Nanobody variants against a Caldivirga phosphoribosyltransferase

The nanobody covers a patch of loops, strands and helices on a phosphoribosyltransferase from Caldivirga, where aromatic side chains lie among acidic and basic ones. All three of its binding loops (CDR1 to CDR3) and part of its framework meet this surface.

Target sequence: MNLMVEFKYLSWDDVMDLTIKVSESIVRDNYRPNIVVGVARGGVVIAKIIEDILGIGNMTSIEVKLYKGINNRGEEAKIAQPLPVSVKGLRVLLVDDVSDTGTTLSTAYNYLKEQGAAEIKTATLMIKPWTRFKPDYYADEATAWIIFPWELGETIRELGNRFDAALGEARNNSIVSRIRNLVHNTPTNTK

Starting nanobody: EVQLLESGGGEVQPGGSLRLSCAASGFIFDDHFFSWYRQAPGKQREWVSTIITDDFITYAESVKGRFTISRDNAKNTLYLQMSSLRAEDTAVYYCATYLFPQRGGPRRSAPPYWGQGTLVTVKP

Computed backbone of the complex, before any changes:
């Protein structure tokens, strides 16, 4: 049927289930972070949920930008928005939504180490099988392209007229339909 | 339009070798990284290998040491050299392509495109 790309939409309930699994793993490991650092932007959503569930009470974010490396030396990353607070001497939980190539997490991890974090453990909801950075905590491994509920607008714009085929029956979800209508009715310079 | 065309599949005896090719067009080959996947009849699609650069290559445990992924940017072609083939390697093999982020772009790759596949049959 659809042999081009396998997609899977995750609802907010699905996201909560995965985030609870990650939180349970952190508790089982007896890791007691005193700050959660979310990688903007999707990682901040998950960081906030974990911070709330675990009662940490202290959270911040960083932004990492990816680009093709100079001389085709692969994927590179820069910290685009550095820490607004010190992590020196703190136990950090570094959170993102997916570990894809692992470049984002490795860059953020090294940055936090350079900033003096006493301990850093890492969490994502998903990993890709090819990642070179496996977080300390993750809920699942994805072979499909995962569409998070905070990415529907971006996904609709990226896929264009391929969106309905990509989502299959999930395209009939009320939230998906309403967002699709908003994106289609919002002018861009492509129109 | 992005196009990926796999070739090189066929029948082979256990222990044999095959080289799969994936010819790419409709995009700047050097701005992408690539994976091979496979799907046996009635089974889930399985990741095989990914090449981001010649120095950033990963393999599934089941094929490590037997398969070699490579790319030829001058020919816009991705390869999978398969050796020591087993009956369990019988599958349709697909190549997939992923766009590298542009300067300061998204922190992860765009959704991939897939080819149509090439059948590899390893006789029992």
């Amino acid at each position: 049927m659809n042999l081009m790309v396998e997609f899977k939409y995750l609802s907010w309930d699905d996201v909560m289930d995965l985030t609870i699994k990650v939180s349970e793993s952190i508790v089982r490991d007896n890791y007691r972070p005193n700050i959660v650092v979310g990688v903007a932007r999707g990682g901040v959503v998950i960081a906030k949920i974990i911070e709330d569930i675990l009662g940490i009470g202290n959270m911040t974010s960083i932004e990492v930008k990816l680009y093709k490396g100079i001389n085709n030396r692969g994927e590179e990353a820069k910290i685009a928005q550095p820490l607004p607070v010190s992590v020196k001497g703190l136990r950090v939980l570094l959170v993102d939504d997916v570990s894809d190539t692992g470049t984002t997490l490795s860059t953020a991890y090294n940055y936090l180490k350079e900033q003096g974090a006493a301990e850093i453990k890492t969490a994502t909801l998903m990993i890709k099988p090819w990642t070179r950075f496996k977080p300390d905590y993750y809920a699942d491994e994805a072979t499909a392209w995962i569409i998070f509920p905070w990415e529907l607008g971006e996904t609709i714009r990226e896929l264009g007229n391929r969106f309905d085929a990509a989502l299959g029956e999930a395209r009939n979800n009320s939230i998906v339909s309403r967002i699709r209508n908003l994106v289609h009715n919002t002018p861009t310079n492509t129109k | 339009e992005v196009q990926l065309l796999e070739s090189g599949g066929g029948e082979v005896q256990p222990g044999g070798s095959l080289r799969l090719s994936c010819a790419a067009s409709g995009f700047i080959f050097d701005d992408h990284f690539f994976s091979w996947y496979r799907q046996a009849p009635g089974k889930q699609r399985e990741w095989v290998s990914t090449i981001i650069t010649d120095d950033f290559i990963t393999y599934a445990e089941s094929v490590k040491g037997r398969f070699t992924i490579s790319r030829d940017n001058a020919k816009n072609t991705l390869y999978l050299q398969m050796s020591s083939l087993r009956a369990e390697d019988t599958a349709v093999y697909y190549c997939a392509t992923y766009l590298f982020p542009q300067r300061g772009g998204p922190r992860r790759s765009a959704p991939p495109y897939w080819g149509q596949g090439t059948l590899v049959t390893v006789k029992p």

All structures and binding changes here come from a computer model's assessment of each interface, not from measurement. Residues are numbered sequentially along each chain, not by an antibody scheme. Each mutant is built on and compared with the working design, the best nanobody so far.

1. In CDR3, Y98 rests against target W130 and P112 against target V5. What does Y98K/P112I do? Prediction: The pair is expected to diminish binding and is dropped. The model cannot place this mutant reliably, so its contacts are unknown and either replacement could be responsible.

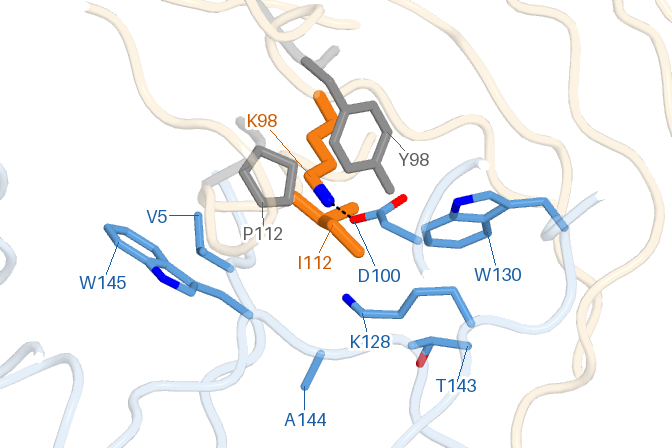
Y98K/P112I near target V5, W130 and W145, with old side chains gray, new ones orange and target residues blue. Each close-up shows one of several predicted models, with close polar atoms joined by dashes; a bond that most other predictions lack is treated as absent in the text.

2. S35 in CDR1 only grazes target W130. How does S35F compare? Prediction: Computed affinity is about the same, and serine stays. The new ring does lie against W130, which suggests that an extra contact need not strengthen an interface.

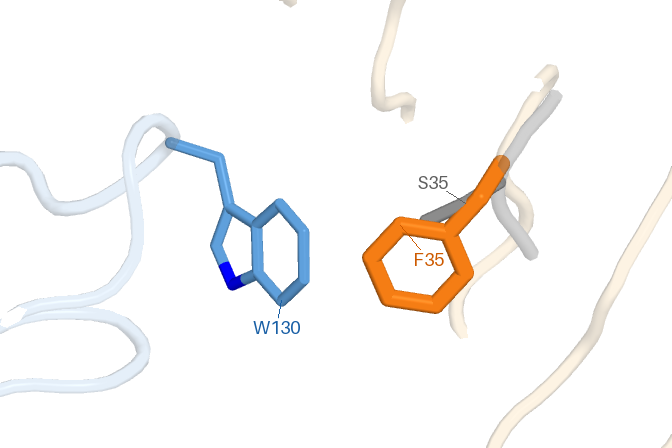
S35F beside target W130.

3. D31 in CDR1 forms a salt bridge with target K68, and Q102 in CDR3 brushes target L66. What follows from D31Y/Q102W? Prediction: The calculation strongly disfavors the pair, which is discarded. No dependable complex emerges. Tyrosine cannot form the salt bridge and both replacements add bulk, but the cause remains uncertain.

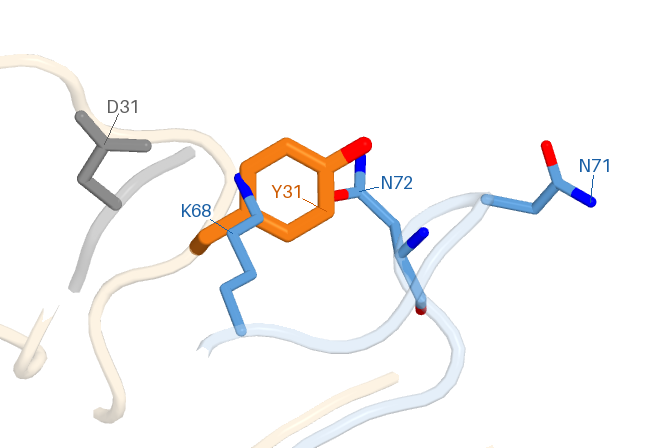
D31Y overlaid on the earlier complex, near target K68, N71 and N72.

4. T58 in CDR2 touches target W130, while P111 in CDR3 sits against target F7 and W145. How does T58I/P111K fare? Prediction: Modelled affinity is lower, and neither replacement is kept. The mutant has no reliable placement. A charged lysine may suit the aromatic patch less well than proline, though T58I could also contribute.

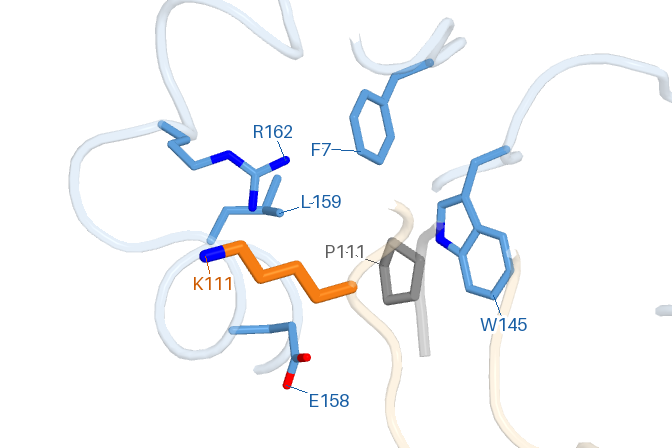
P111K overlaid on the earlier complex, near target F7, W145 and L159.

5. R107 in CDR3 makes a salt bridge with target D97. What is the effect of R107D? Prediction: This replacement is predicted to diminish binding sharply and is set aside. There is no trustworthy structure to inspect, but a negative side chain is probably repelled by this acidic part of the target.

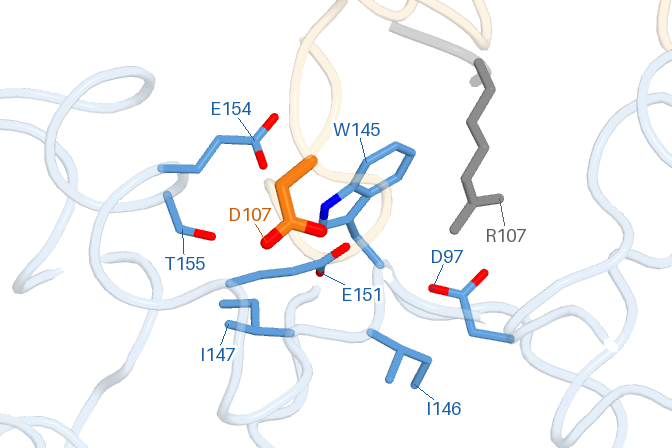
R107D overlaid on the earlier complex, near target D97, E151 and E154.

6. In CDR3, G104 has no consistent partner, and R107 still pairs with target D97. What does G104A/R107K do? Prediction: The calculation favors the pair, which enters the working design. A104 lies against target K65 and Y67, while K107 gives up the salt bridge and only skims target L66. Alanine may help by adding packing and restraining the loop, although it is not tested alone.

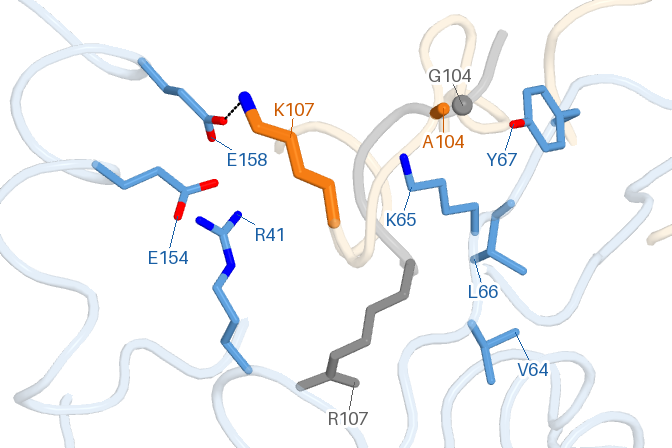
G104A/R107K with target K65, L66 and Y67.

7. CDR3 residues Q102 and P106 make glancing contact with target K68 and R41, respectively. How does Q102S/P106R compare? Prediction: The pair is expected to boost binding and is carried forward. S102 fits against target L66, Y67 and E75, with backbone and side-chain hydrogen bonds to E75. R106 lies on target W145 and forms salt bridges with E154 and E158 on a target helix. Nanobody R103 also gains a hydrogen bond to the backbone of target G74, while meeting the like-charged target K68. Both the small polar residue and the added positive charge plausibly contribute.

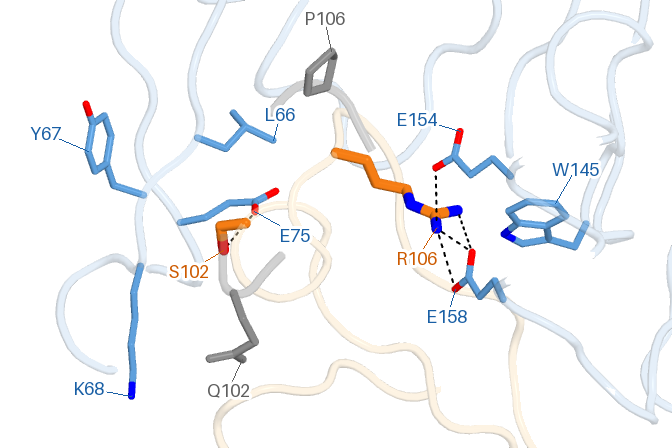
Q102S/P106R with target E75, W145, E154 and E158, the earlier nanobody overlaid on the new complex.

8. Nanobody T58 touches target W130. R108 in CDR3 contacts target D100, W145 and F148, hydrogen-bonds to the backbone of target I146 and forms a salt bridge with target E151. What happens with T58L/R108Y? Prediction: Computed affinity is much lower, so the working design stands. L58 still touches W130. Y108 keeps the I146 bond but leaves F148 and trades the salt bridge for a hydrogen bond. Contacts also shift at nanobody K107 and P112, so the rigid ring may displace CDR3, though leucine could share the blame.

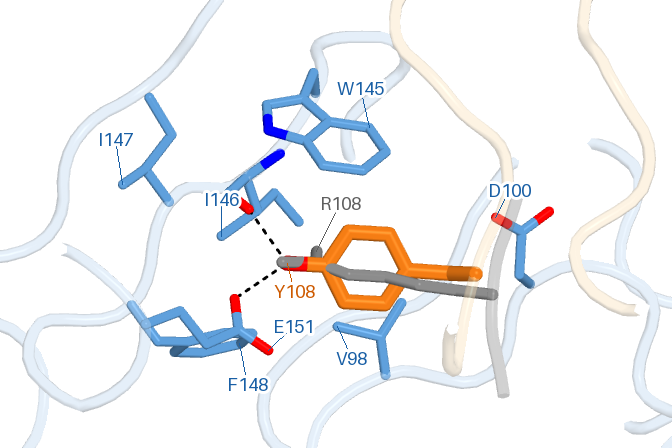
R108Y among target D100, W145, F148 and E151.

9. Nanobody S102 touches target L66 and Y67 and hydrogen-bonds to target E75. What does S102I change? Prediction: It is disfavored by the calculation, and serine remains. Isoleucine touches the same residues without the hydrogen bonds, and nanobody R103 loses its bond to target G74. A branched, nonpolar side chain may keep this stretch of loop from seating well.

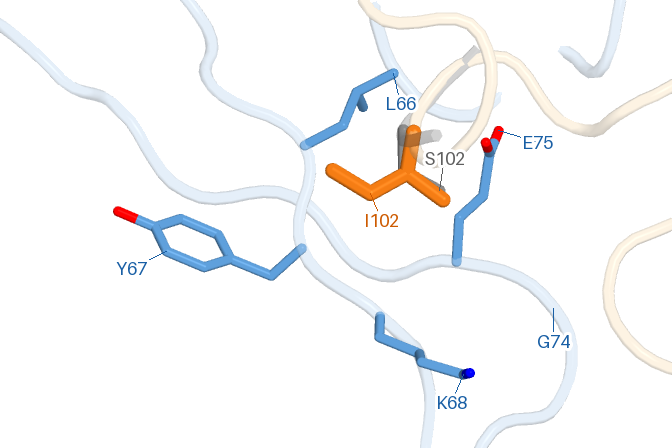
S102I beside target L66, Y67 and E75.

10. T50 in CDR2 rests on target W130, and Y113 in CDR3 lies against target R162 and hydrogen-bonds to it. How does T50R/Y113F fare? Prediction: Modelled affinity is far lower, and the pair is rejected. R50 gains a salt bridge with target D100, but nanobody F33 and Y98 both lose contact with W130. F113 stays against R162 without the hydrogen bond. Disturbed packing around the tryptophan, the missing hydroxyl, or both may explain the loss.

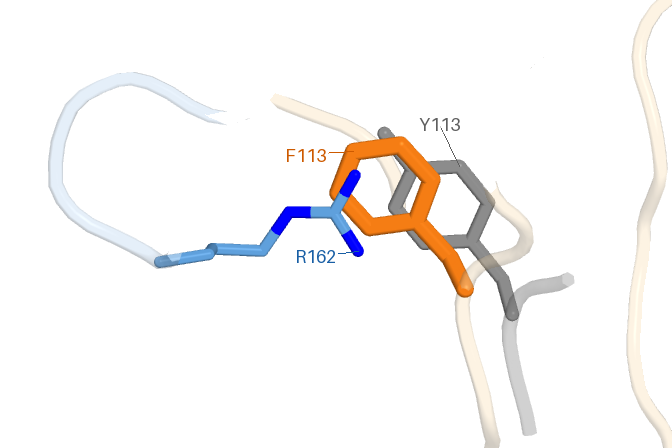
Y113F beside target R162.

11. D54 in CDR2 has no lasting contact with the target. What comes of D54E? Prediction: Expected binding is essentially unchanged, so aspartate stays. The longer side chain reaches target R73 to form a salt bridge. Such a pair may earn little because both charges must give up favorable interactions with water.

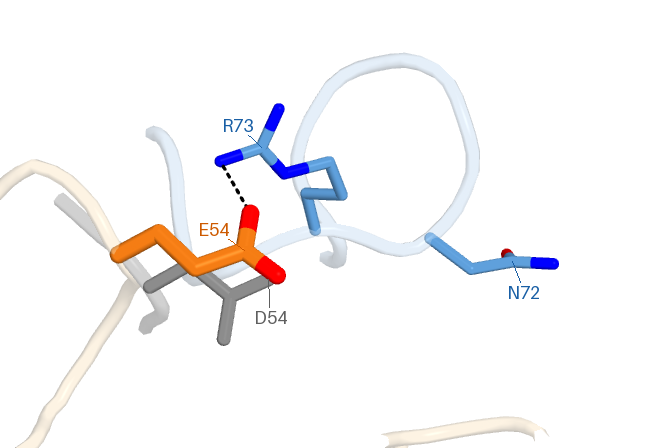
D54E near target N72 and R73.

12. Nanobody D31 pairs with target K68, and P101 in CDR3 nestles against target L66 and E75. What does D31F/P101V do? Prediction: It is predicted to diminish binding greatly and is not kept. The model finds no convincing arrangement. Losing either the charge or proline's restraint on the loop could matter.

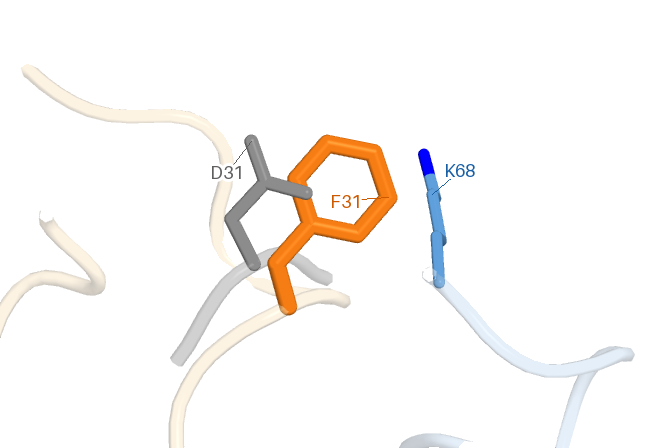
D31F overlaid on the earlier complex, beside target K68.

13. In CDR3, F100 touches target G74 and E75, and S102 hydrogen-bonds to that same glutamate. How does F100K/S102Y compare? Prediction: The calculation has no real preference, and the working design is retained. K100 finds no steady partner, Y102 spreads over target L66, Y67, K68 and E75 without serine's hydrogen bonds, and nanobody D31 loses its salt bridge. New packing, here and elsewhere, may offset these losses.

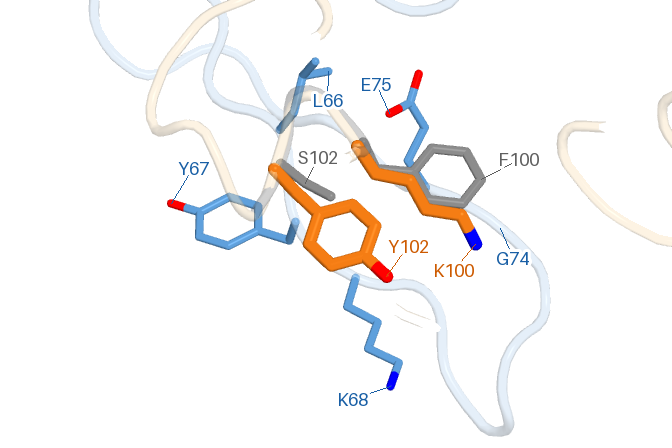
F100K/S102Y with target L66, Y67, K68 and E75.

14. R103 in CDR3 sits against target K68 and bonds to the backbone of target G74, while R108 pairs with target E151. What follows from R103E/R108K? Prediction: Computed affinity is lower, and both arginines stay. E103 hardly reaches K68 despite their opposite charges, and loses the G74 bond. K108 preserves the bonds to target E151 and I146 but leaves target F148. Lost contact at position 103 is a plausible cause, though the two replacements cannot be separated.

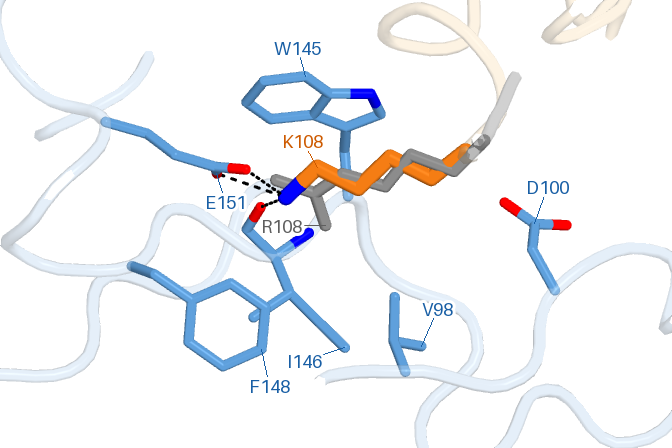
R108K among target V98, W145, I146 and E151.

15. Nanobody T58 contacts target W130, and nanobody P101 contacts target L66 and E75. What is the effect of T58L/P101Y? Prediction: The pair is heavily disfavored by the calculation and is dropped, with no reliable structure to explain why. Tyrosine may not fit proline's place, but T58L also appears in mutant 8 and could itself be costly.

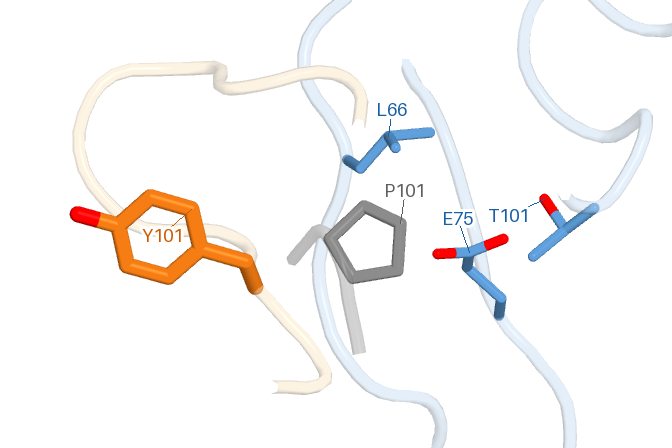
P101Y near target L66, E75 and T101.

16. Nanobody R108 contacts target D100, W145 and F148 and bonds to target I146 and E151. What does R108H do? Prediction: Modelled affinity holds about level, and arginine is kept. Histidine exchanges those contacts for a hydrogen bond to target D97 and packing against target V98. The E151 salt bridge therefore seems dispensable when other contacts take its place.

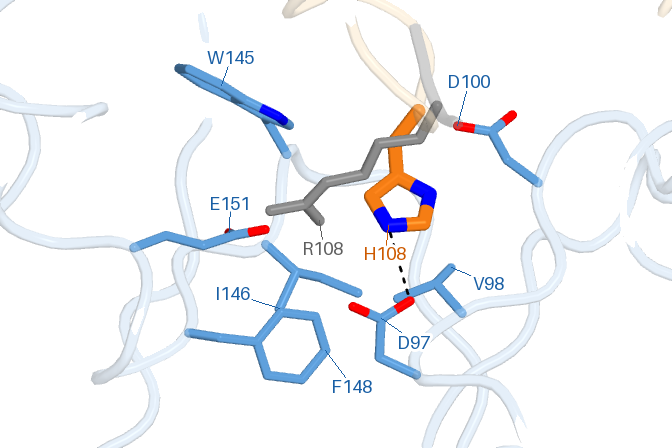
R108H among target D97, V98 and E151.

17. A110 in CDR3 lightly brushes target W145 and E158. How does A110G fare? Prediction: It is expected to boost binding and joins the working design. G110 makes a backbone hydrogen bond to W145. Nanobody P101, P112 and W114 gain contacts with target T101, F7 and E6, respectively, while packing on target V5 and the bond from nanobody R103 to target G74 are lost. Removing the methyl group probably lets the backbone settle against the target strand.

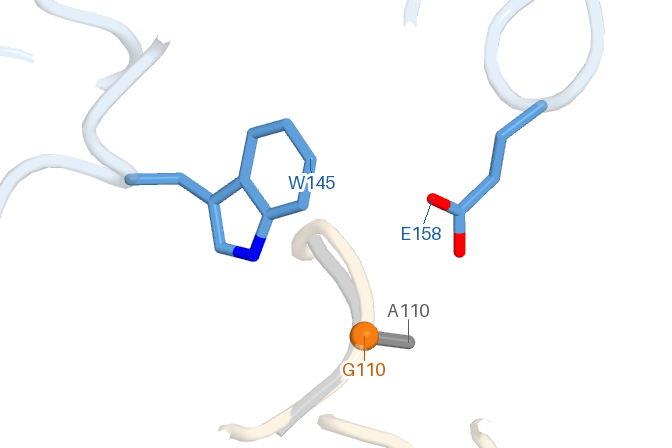
A110G beside target W145 and E158.

18. Nanobody K107 now lies against target V39 and T104 and forms a salt bridge with target D96. What happens with K107R? Prediction: Computed affinity scarcely moves, and lysine stays. Arginine touches target V39, V64 and T104 and swaps the salt bridge for a hydrogen bond to the backbone of target A40. Either positive residue appears acceptable, hinting that G104A drives the gain in mutant 6, although the loop has since changed.

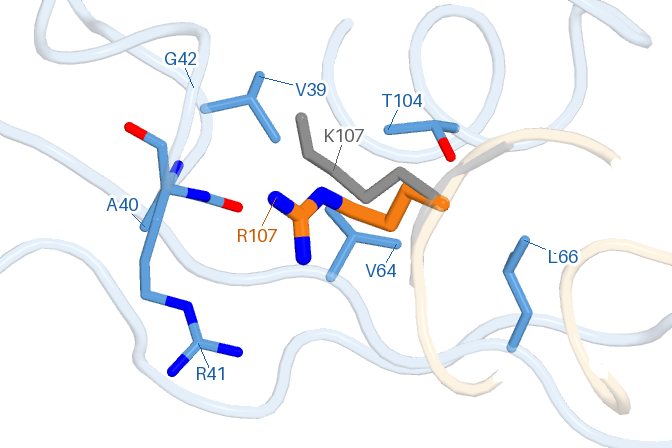
K107R among target V39, A40, V64 and T104.

The best design overall carries Q102S/G104A/P106R/R107K/A110G. Its interface is modelled with confidence, and its predicted affinity is far higher than that of the starting nanobody.

Final nanobody: EVQLLESGGGEVQPGGSLRLSCAASGFIFDDHFFSWYRQAPGKQREWVSTIITDDFITYAESVKGRFTISRDNAKNTLYLQMSSLRAEDTAVYYCATYLFPSRAGRKRSGPPYWGQGTLVTVKP

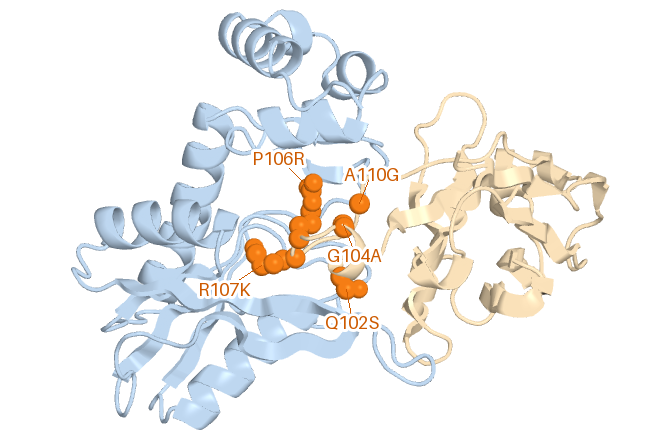
The whole final complex, with the target pale blue, the nanobody pale orange and side chains that differ from the start as orange spheres.

The predictions favor a CDR3 that brings positive charge to the target's acidic residues: arginine at 106 for target E154 and E158, and lysine or arginine at 107. At 108, arginine reaches target E151, though histidine does about as well. They also favor small residues where the loop meets target strands: serine at 102 for hydrogen bonds to target E75, alanine at 104 against target Y67, and glycine at 110 against target W145. Among the adopted replacements, only A110G shows a gain on its own.

The favored design also surrounds target W130 with nanobody F33, W47, T50, T58 and Y98. It keeps prolines at 101, 111 and 112 for packing, aspartate at 31 for target K68, and tyrosine at 113 for target R162. Where these positions are tested, the evidence comes from paired replacements, so their individual importance is uncertain.

The calculations argue against aspartate at 107 and isoleucine at 102 and, less directly, against larger residues at 31, 50, 58 and 101, glutamate at 103, tyrosine at 108 and lysine at 98 or 111. An added contact alone, as at 35 or 54, need not raise predicted affinity.